The binder covered a mostly helical face of the target, an HPt domain-containing protein from unclassified Bacteroidota, where nonpolar side chains lay among charged and polar ones.

Target sequence: MPNQASNQYHLTKLYSFIGEEPGPVKEMVVIFLQSSTELLQDISTGITLQDFEKISKAAHKLKPSLDIFGIDDMYDTIREIELNARNKTNPDLIKQRIDQLENRLKPAILQMREDYSL

Starting design, a 67-residue minibinder: MKKIDDMDVDEVEAILKKVEKKYGNSSSVKAALKMVEKLKHEKGDDPEEKEQLLIFIKQYLERLLSS

The binder met this face mainly with its second and third helices. All structures and binding effects described here came from computation, and none was measured. Each step was made on the incumbent, the best design up to then, and compared with it.

The first step put alanine in place of both Ser28 and Phe56, and came out behind in the prediction. The binder's Phe56 had lain against the target's Met28, Ile31, Ile68 and Phe69, whereas alanine reached only Pro64. Ala28 stayed against the target's Glu27, but the binder's Gln59 lost its hydrogen bonds. Removing a large ring from nonpolar surroundings was the likeliest cost.

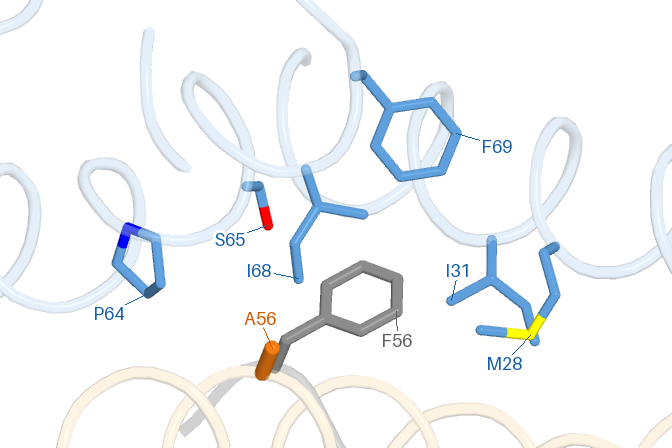
Alanine in place of Phe56 near the target's Met28, Ile31, Pro64, Ile68 and Phe69, with the old side chain gray, the new one orange and target residues blue. Each close-up shows one of several predicted models, with close polar atoms joined by dashes; the text counts only contacts that most of the models share.

Isoleucine in place of Val19, alanine in place of Ile55 and tyrosine in place of Arg63 together ranked far worse. Position 19 lay away from the interface. Ala55 gave up isoleucine's contacts with the target's His60, Lys61 and Pro64, while Tyr63 touched Ile31 and Gln34 but could not replace arginine's salt bridge to Glu38. Either loss could have mattered.

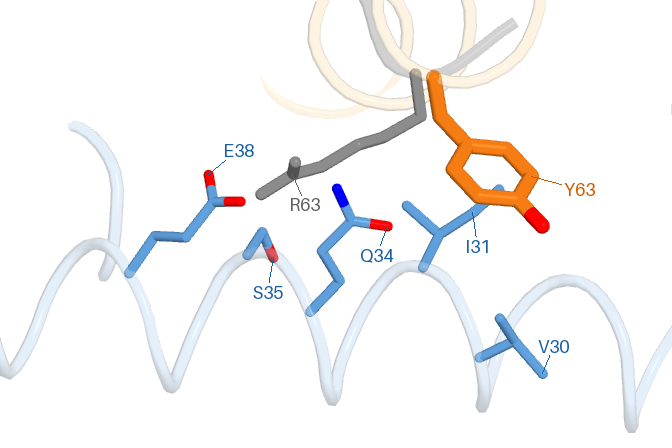
Tyrosine in place of Arg63, with the target's Ile31, Gln34 and Glu38.

Leucine in place of Ile4, with alanine in place of Ser28, was predicted to impair binding. Neither residue at position 4 held a contact with the target. Ala28 still met the target's Glu27 and added a backbone hydrogen bond, while the binder's Phe56 traded Ile31 for Ser65. These small shifts offered no clear explanation.

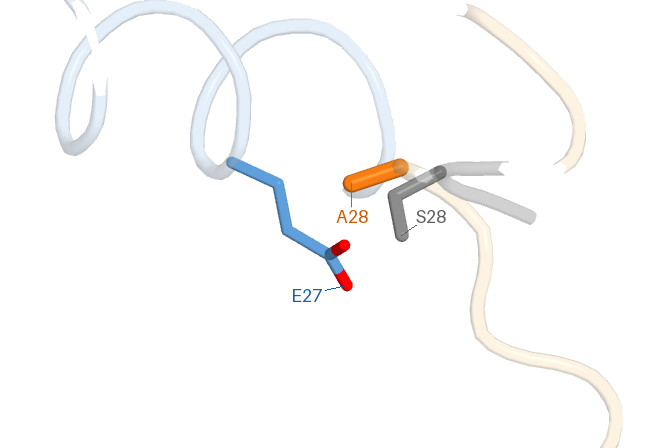
Alanine in place of Ser28, beside the target's Glu27.

The next step combined methionine in place of Ala31, leucine in place of Lys34 and aspartate in place of Gln52, and it ranked worse. Met31 extended from the target's Ile18 to Pro24 and Met28, but Leu34 lost the contact lysine had made with Ile18. Asp52 kept Pro64 and exchanged Lys63 for a hydrogen bond to the target's Tyr75. The longer methionine may have crowded its neighbor off Ile18.

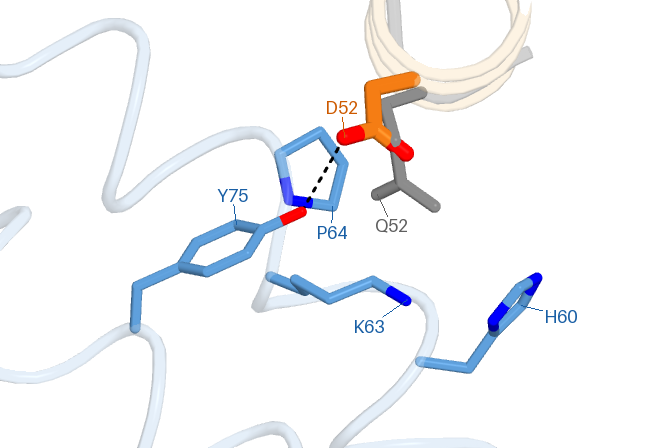
Aspartate in place of Gln52, with the target's Lys63, Pro64 and Tyr75.

With aspartate in place of Glu48 and histidine in place of Tyr60, the design was predicted to bind worse. Glu48 had only grazed the target's Arg79, and aspartate made no lasting contact. His60 of the binder met the target's Met28 and Ile31 as tyrosine had, but its more polar ring was plausibly a poorer partner for those greasy side chains.

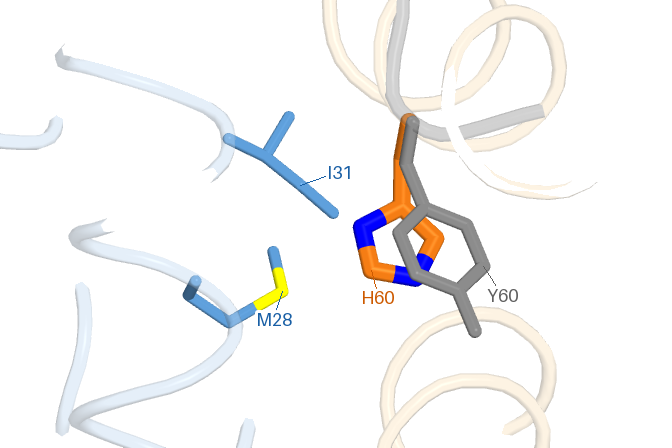
Histidine in place of Tyr60, against the target's Met28 and Ile31.

Aspartate in place of Ser27, with leucine in place of both Lys34 and Met35, came out ahead in the prediction and became the incumbent. Asp27 added the target's Gly23 to its contact with Pro24. Leu34 rested on Ile18 this time, and Leu35 kept Phe17 and Ile18 while reaching Met28. The binder's Lys30 gained a salt bridge to Glu21, although Asp5 lost its own to Lys61. Leucines suited this nonpolar patch chemically, but no single substitution could be credited.

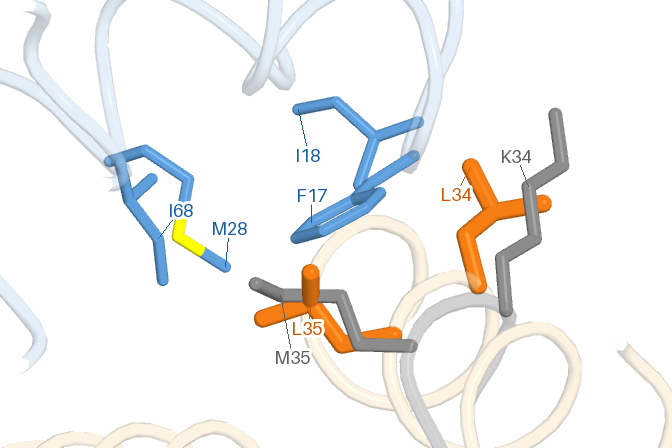
Leucine in place of Met35 and Lys34, with the target's Phe17, Ile18 and Met28.

Phenylalanine in place of Leu34 and isoleucine in place of Leu53 ranked worse than the new incumbent. Each kept its target partner, Ile18 and Phe17 respectively, but the binder's Leu35 lost Met28 and its Phe56 lost Pro64. As both substitutions preserved nonpolar character, shape was the more likely problem.

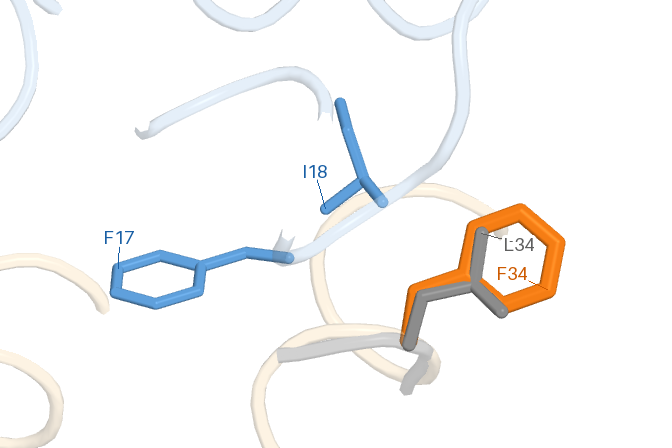
Phenylalanine in place of Leu34, beside the target's Phe17 and Ile18.

The prediction also put the design behind when it carried phenylalanine in place of Ser28 and glutamine in place of Glu49. Serine's hydrogen bond to the target's Glu27 gave way to a ring contact with Ile31, and neutral Gln49 dropped the salt bridge that glutamate had made with the target's Lys13. Those polar losses apparently outweighed new hydrogen bonds from the binder's Gln59 and Arg63.

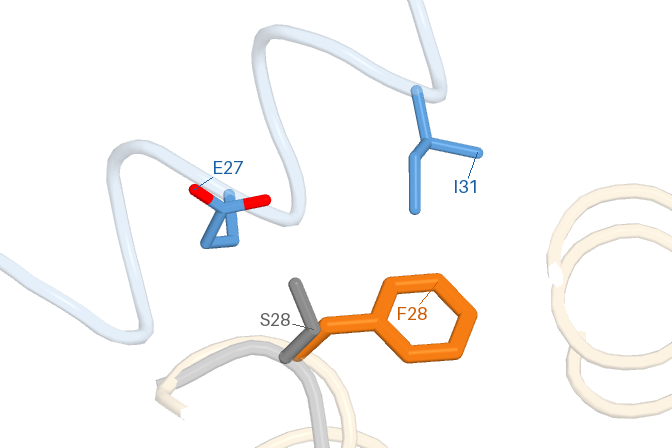
Phenylalanine in place of Ser28, with the target's Glu27 and Ile31.

A step with leucine in place of Lys30, asparagine in place of Leu34 and isoleucine in place of Gln59 was predicted to bind far worse. Leu30 lost both the salt bridge to the target's Glu21 and the contact with Pro24. Asn34 left Ile18 and only brushed Phe17. Ile59 still leaned on the target's Lys61, but its side chain could not hydrogen-bond to that residue's backbone. Each position had lost chemistry that matched its partner.

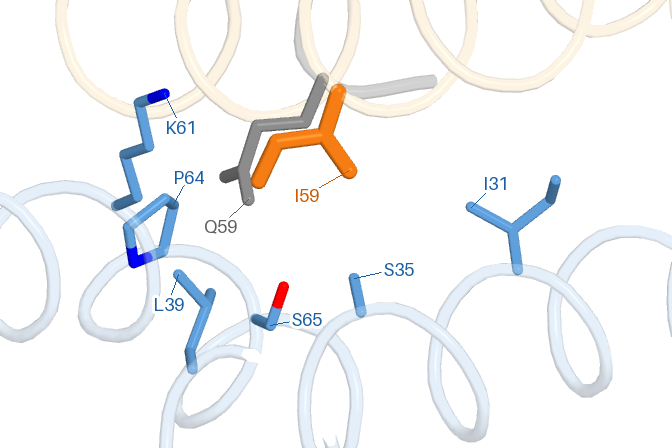
Isoleucine in place of Gln59, near the target's Ser35, Lys61 and Pro64.

Tyrosine in place of Phe56, asparagine in place of Glu62 and phenylalanine in place of Arg63 ranked far worse. Tyr56 kept the same target neighbors but brought a hydroxyl among largely nonpolar residues, where burial may have been costly. Asn62 lost only a marginal contact with the target's Lys61. Phe63 retained Ile31 and Gln34 while giving up Ser35 and the Glu38 salt bridge.

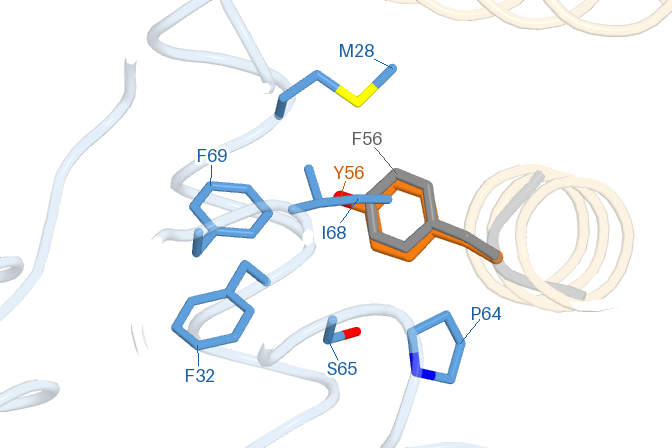
Tyrosine in place of Phe56, among the target's Met28, Pro64, Ser65, Ile68 and Phe69.

Lysine in place of Glu49, with phenylalanine in place of both Leu53 and Arg63, was predicted to impair binding. Phe53 added the target's Ile68 to its contact with Phe17. However, Lys49 reversed the charge that had paired with the target's Lys13, and Phe63 again left Glu38 without its partner. The extra nonpolar contact seemingly could not repay the broken salt bridges.

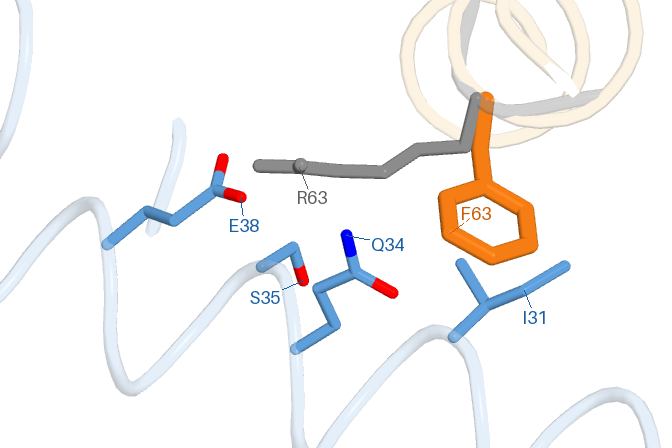
Phenylalanine in place of Arg63, with the target's Ile31, Gln34, Ser35 and Glu38.

Next came leucine in place of both Lys30 and Ile55, with tryptophan in place of Phe56, and the design fell far behind in the prediction. Leu30 kept the target's Pro24 but lost the Glu21 salt bridge, while Leu55 preserved the contacts with His60 and Pro64. Trp56 left Pro64 and reached the target's Ile31 and Phe32. The larger ring may have fitted poorly despite its reach, though the lost charge pair could also have been responsible.

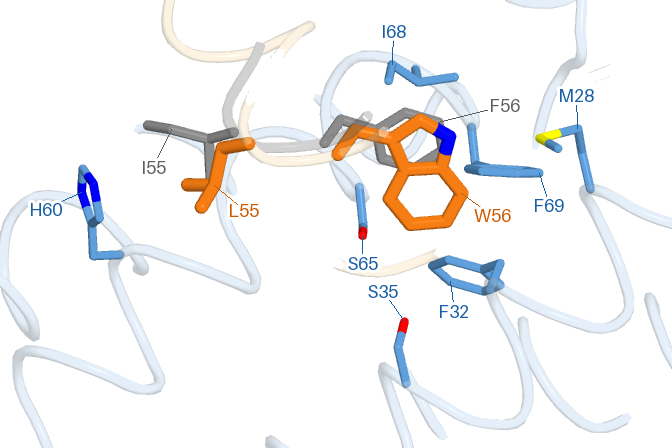
Tryptophan in place of Phe56 and leucine in place of Ile55, with the target's Met28, Phe32, His60, Ile68 and Phe69.

Glycine in place of Ala32 and valine in place of Tyr60 ranked far better, and this pair was carried forward. Ala32 had scarcely met the target's Met28, and glycine made no steady contact. Val60 covered Met28 and Ile31 with a compact, wholly nonpolar side chain. The binder's Asp5 regained its salt bridge to Lys61 and Asp27 reached the target's Glu27, while Leu35 and Phe56 shed some contacts. Less bulk may have let the helices settle more comfortably, but the contacts alone did not account for the size of the gain.

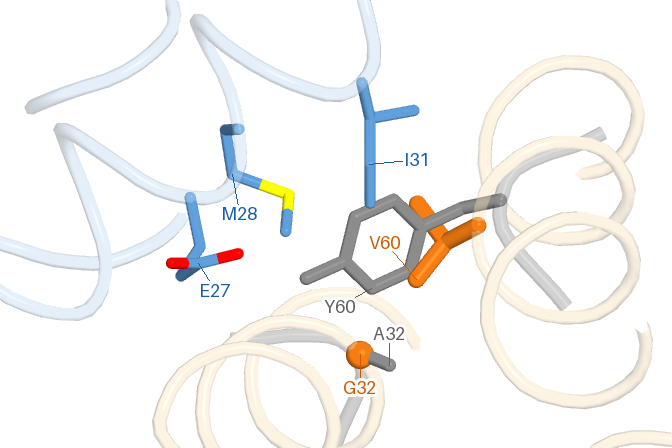
Valine in place of Tyr60 and glycine in place of Ala32, near the target's Glu27, Met28 and Ile31.

Against that incumbent, arginine in place of Asp27 and glutamine in place of Ala31 were predicted to bind far worse. Arg27 left the target's Gly23 and Pro24 and hardly touched Glu27, despite the complementary charge. Gln31 added Ile18 to Pro24 and Met28, yet the binder's Ser28 lost its hydrogen bond, Lys30 its salt bridge and Phe56 its contact with Met28. Longer side chains probably disturbed a close approach of the second helix.

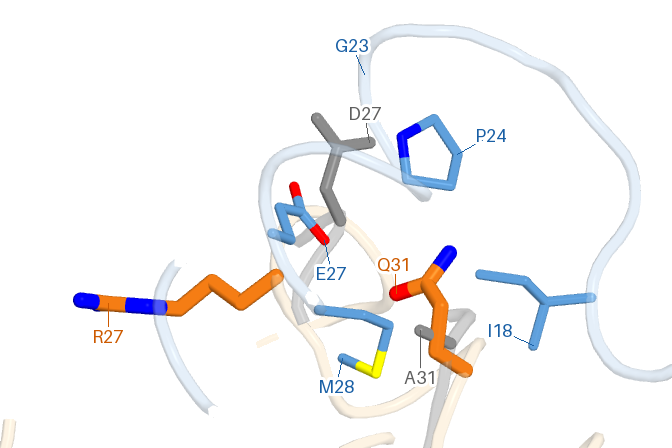
Glutamine in place of Ala31 and arginine in place of Asp27, with the target's Ile18, Gly23, Pro24, Glu27 and Met28.

Alanine in place of Ser28 and methionine in place of Gln59 ranked about level, so the incumbent stayed. Ala28 touched the target's Glu27 without serine's hydrogen bond. Met59 lay against the target's Lys61, replacing glutamine's hydrogen bonds to Ser35 and the Lys61 backbone. Either these bonds contributed little or nonpolar contact made up for them.

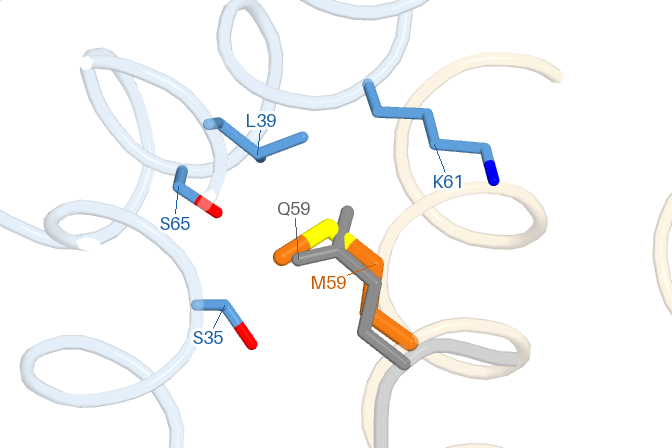
Methionine in place of Gln59, near the target's Ser35, Leu39 and Lys61.

Isoleucine in place of Leu34, glutamine in place of Phe56 and lysine in place of Arg63 came out far behind in the prediction. Ile34 kept the target's Ile18. Gln56 hydrogen-bonded to Ser65 and touched Ile68 but abandoned Met28 and Phe69. Lys63 of the binder moved its salt bridge from Glu38 to Glu27, and Ile55 came away from the target's His60 and Lys61. The new polar contacts appeared to be a poor exchange for the lost nonpolar ones.

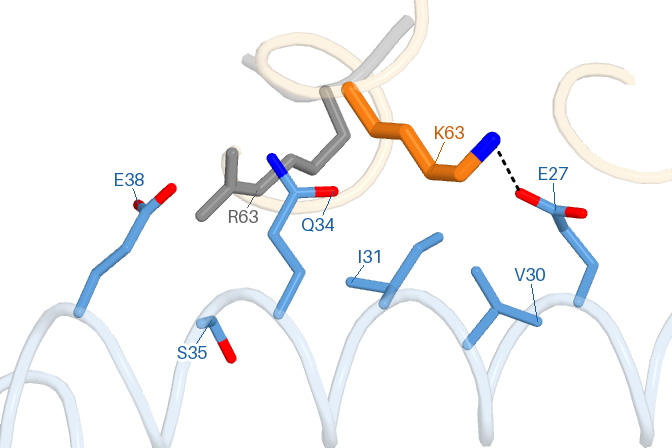
Lysine in place of Arg63, with the target's Glu27, Val30, Ile31 and Glu38.

The best design overall was the one from the thirteenth step, which carried Asp27, Gly32, Leu34, Leu35 and Val60. It ranked far better than the start, and its interface was predicted with confidence.

Final sequence: MKKIDDMDVDEVEAILKKVEKKYGNSDSVKAGLLLVEKLKHEKGDDPEEKEQLLIFIKQVLERLLSS

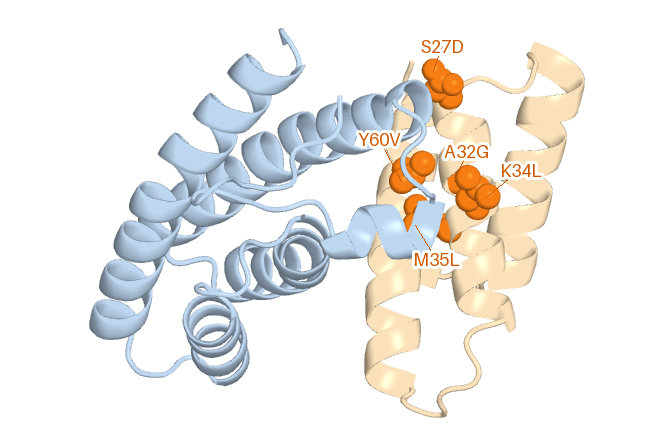
The final complex, with the target pale blue, the binder pale orange and the side chains that differ from the start as orange spheres.

Because substitutions always came in groups, the preferences at single positions remained inferences. The predictions favored a well-fitted nonpolar center: the binder's Phe56 against the target's Met28, Ile68 and Phe69, Val60 over Met28 and Ile31, and Ile55 beside His60, Lys61 and Pro64. They also favored leucines at binder positions 34, 35 and 53 to cover the target's Phe17 and Ile18, and short side chains at 27, 28 and 31, where the second helix passed the target's Pro24 and Glu27.

Around that center, the predictions favored charge pairs, with the binder's Arg63 facing Glu38, Lys30 facing Glu21 and, less certainly, Glu49 facing Lys13. Position 59 appeared to accept glutamine or methionine. The changes to avoid, judging by the designs that ranked worse, were replacing Phe56 with something smaller, larger or more polar, putting bulk at positions 27, 28 or 31, and trading those salt bridges for nonpolar side chains.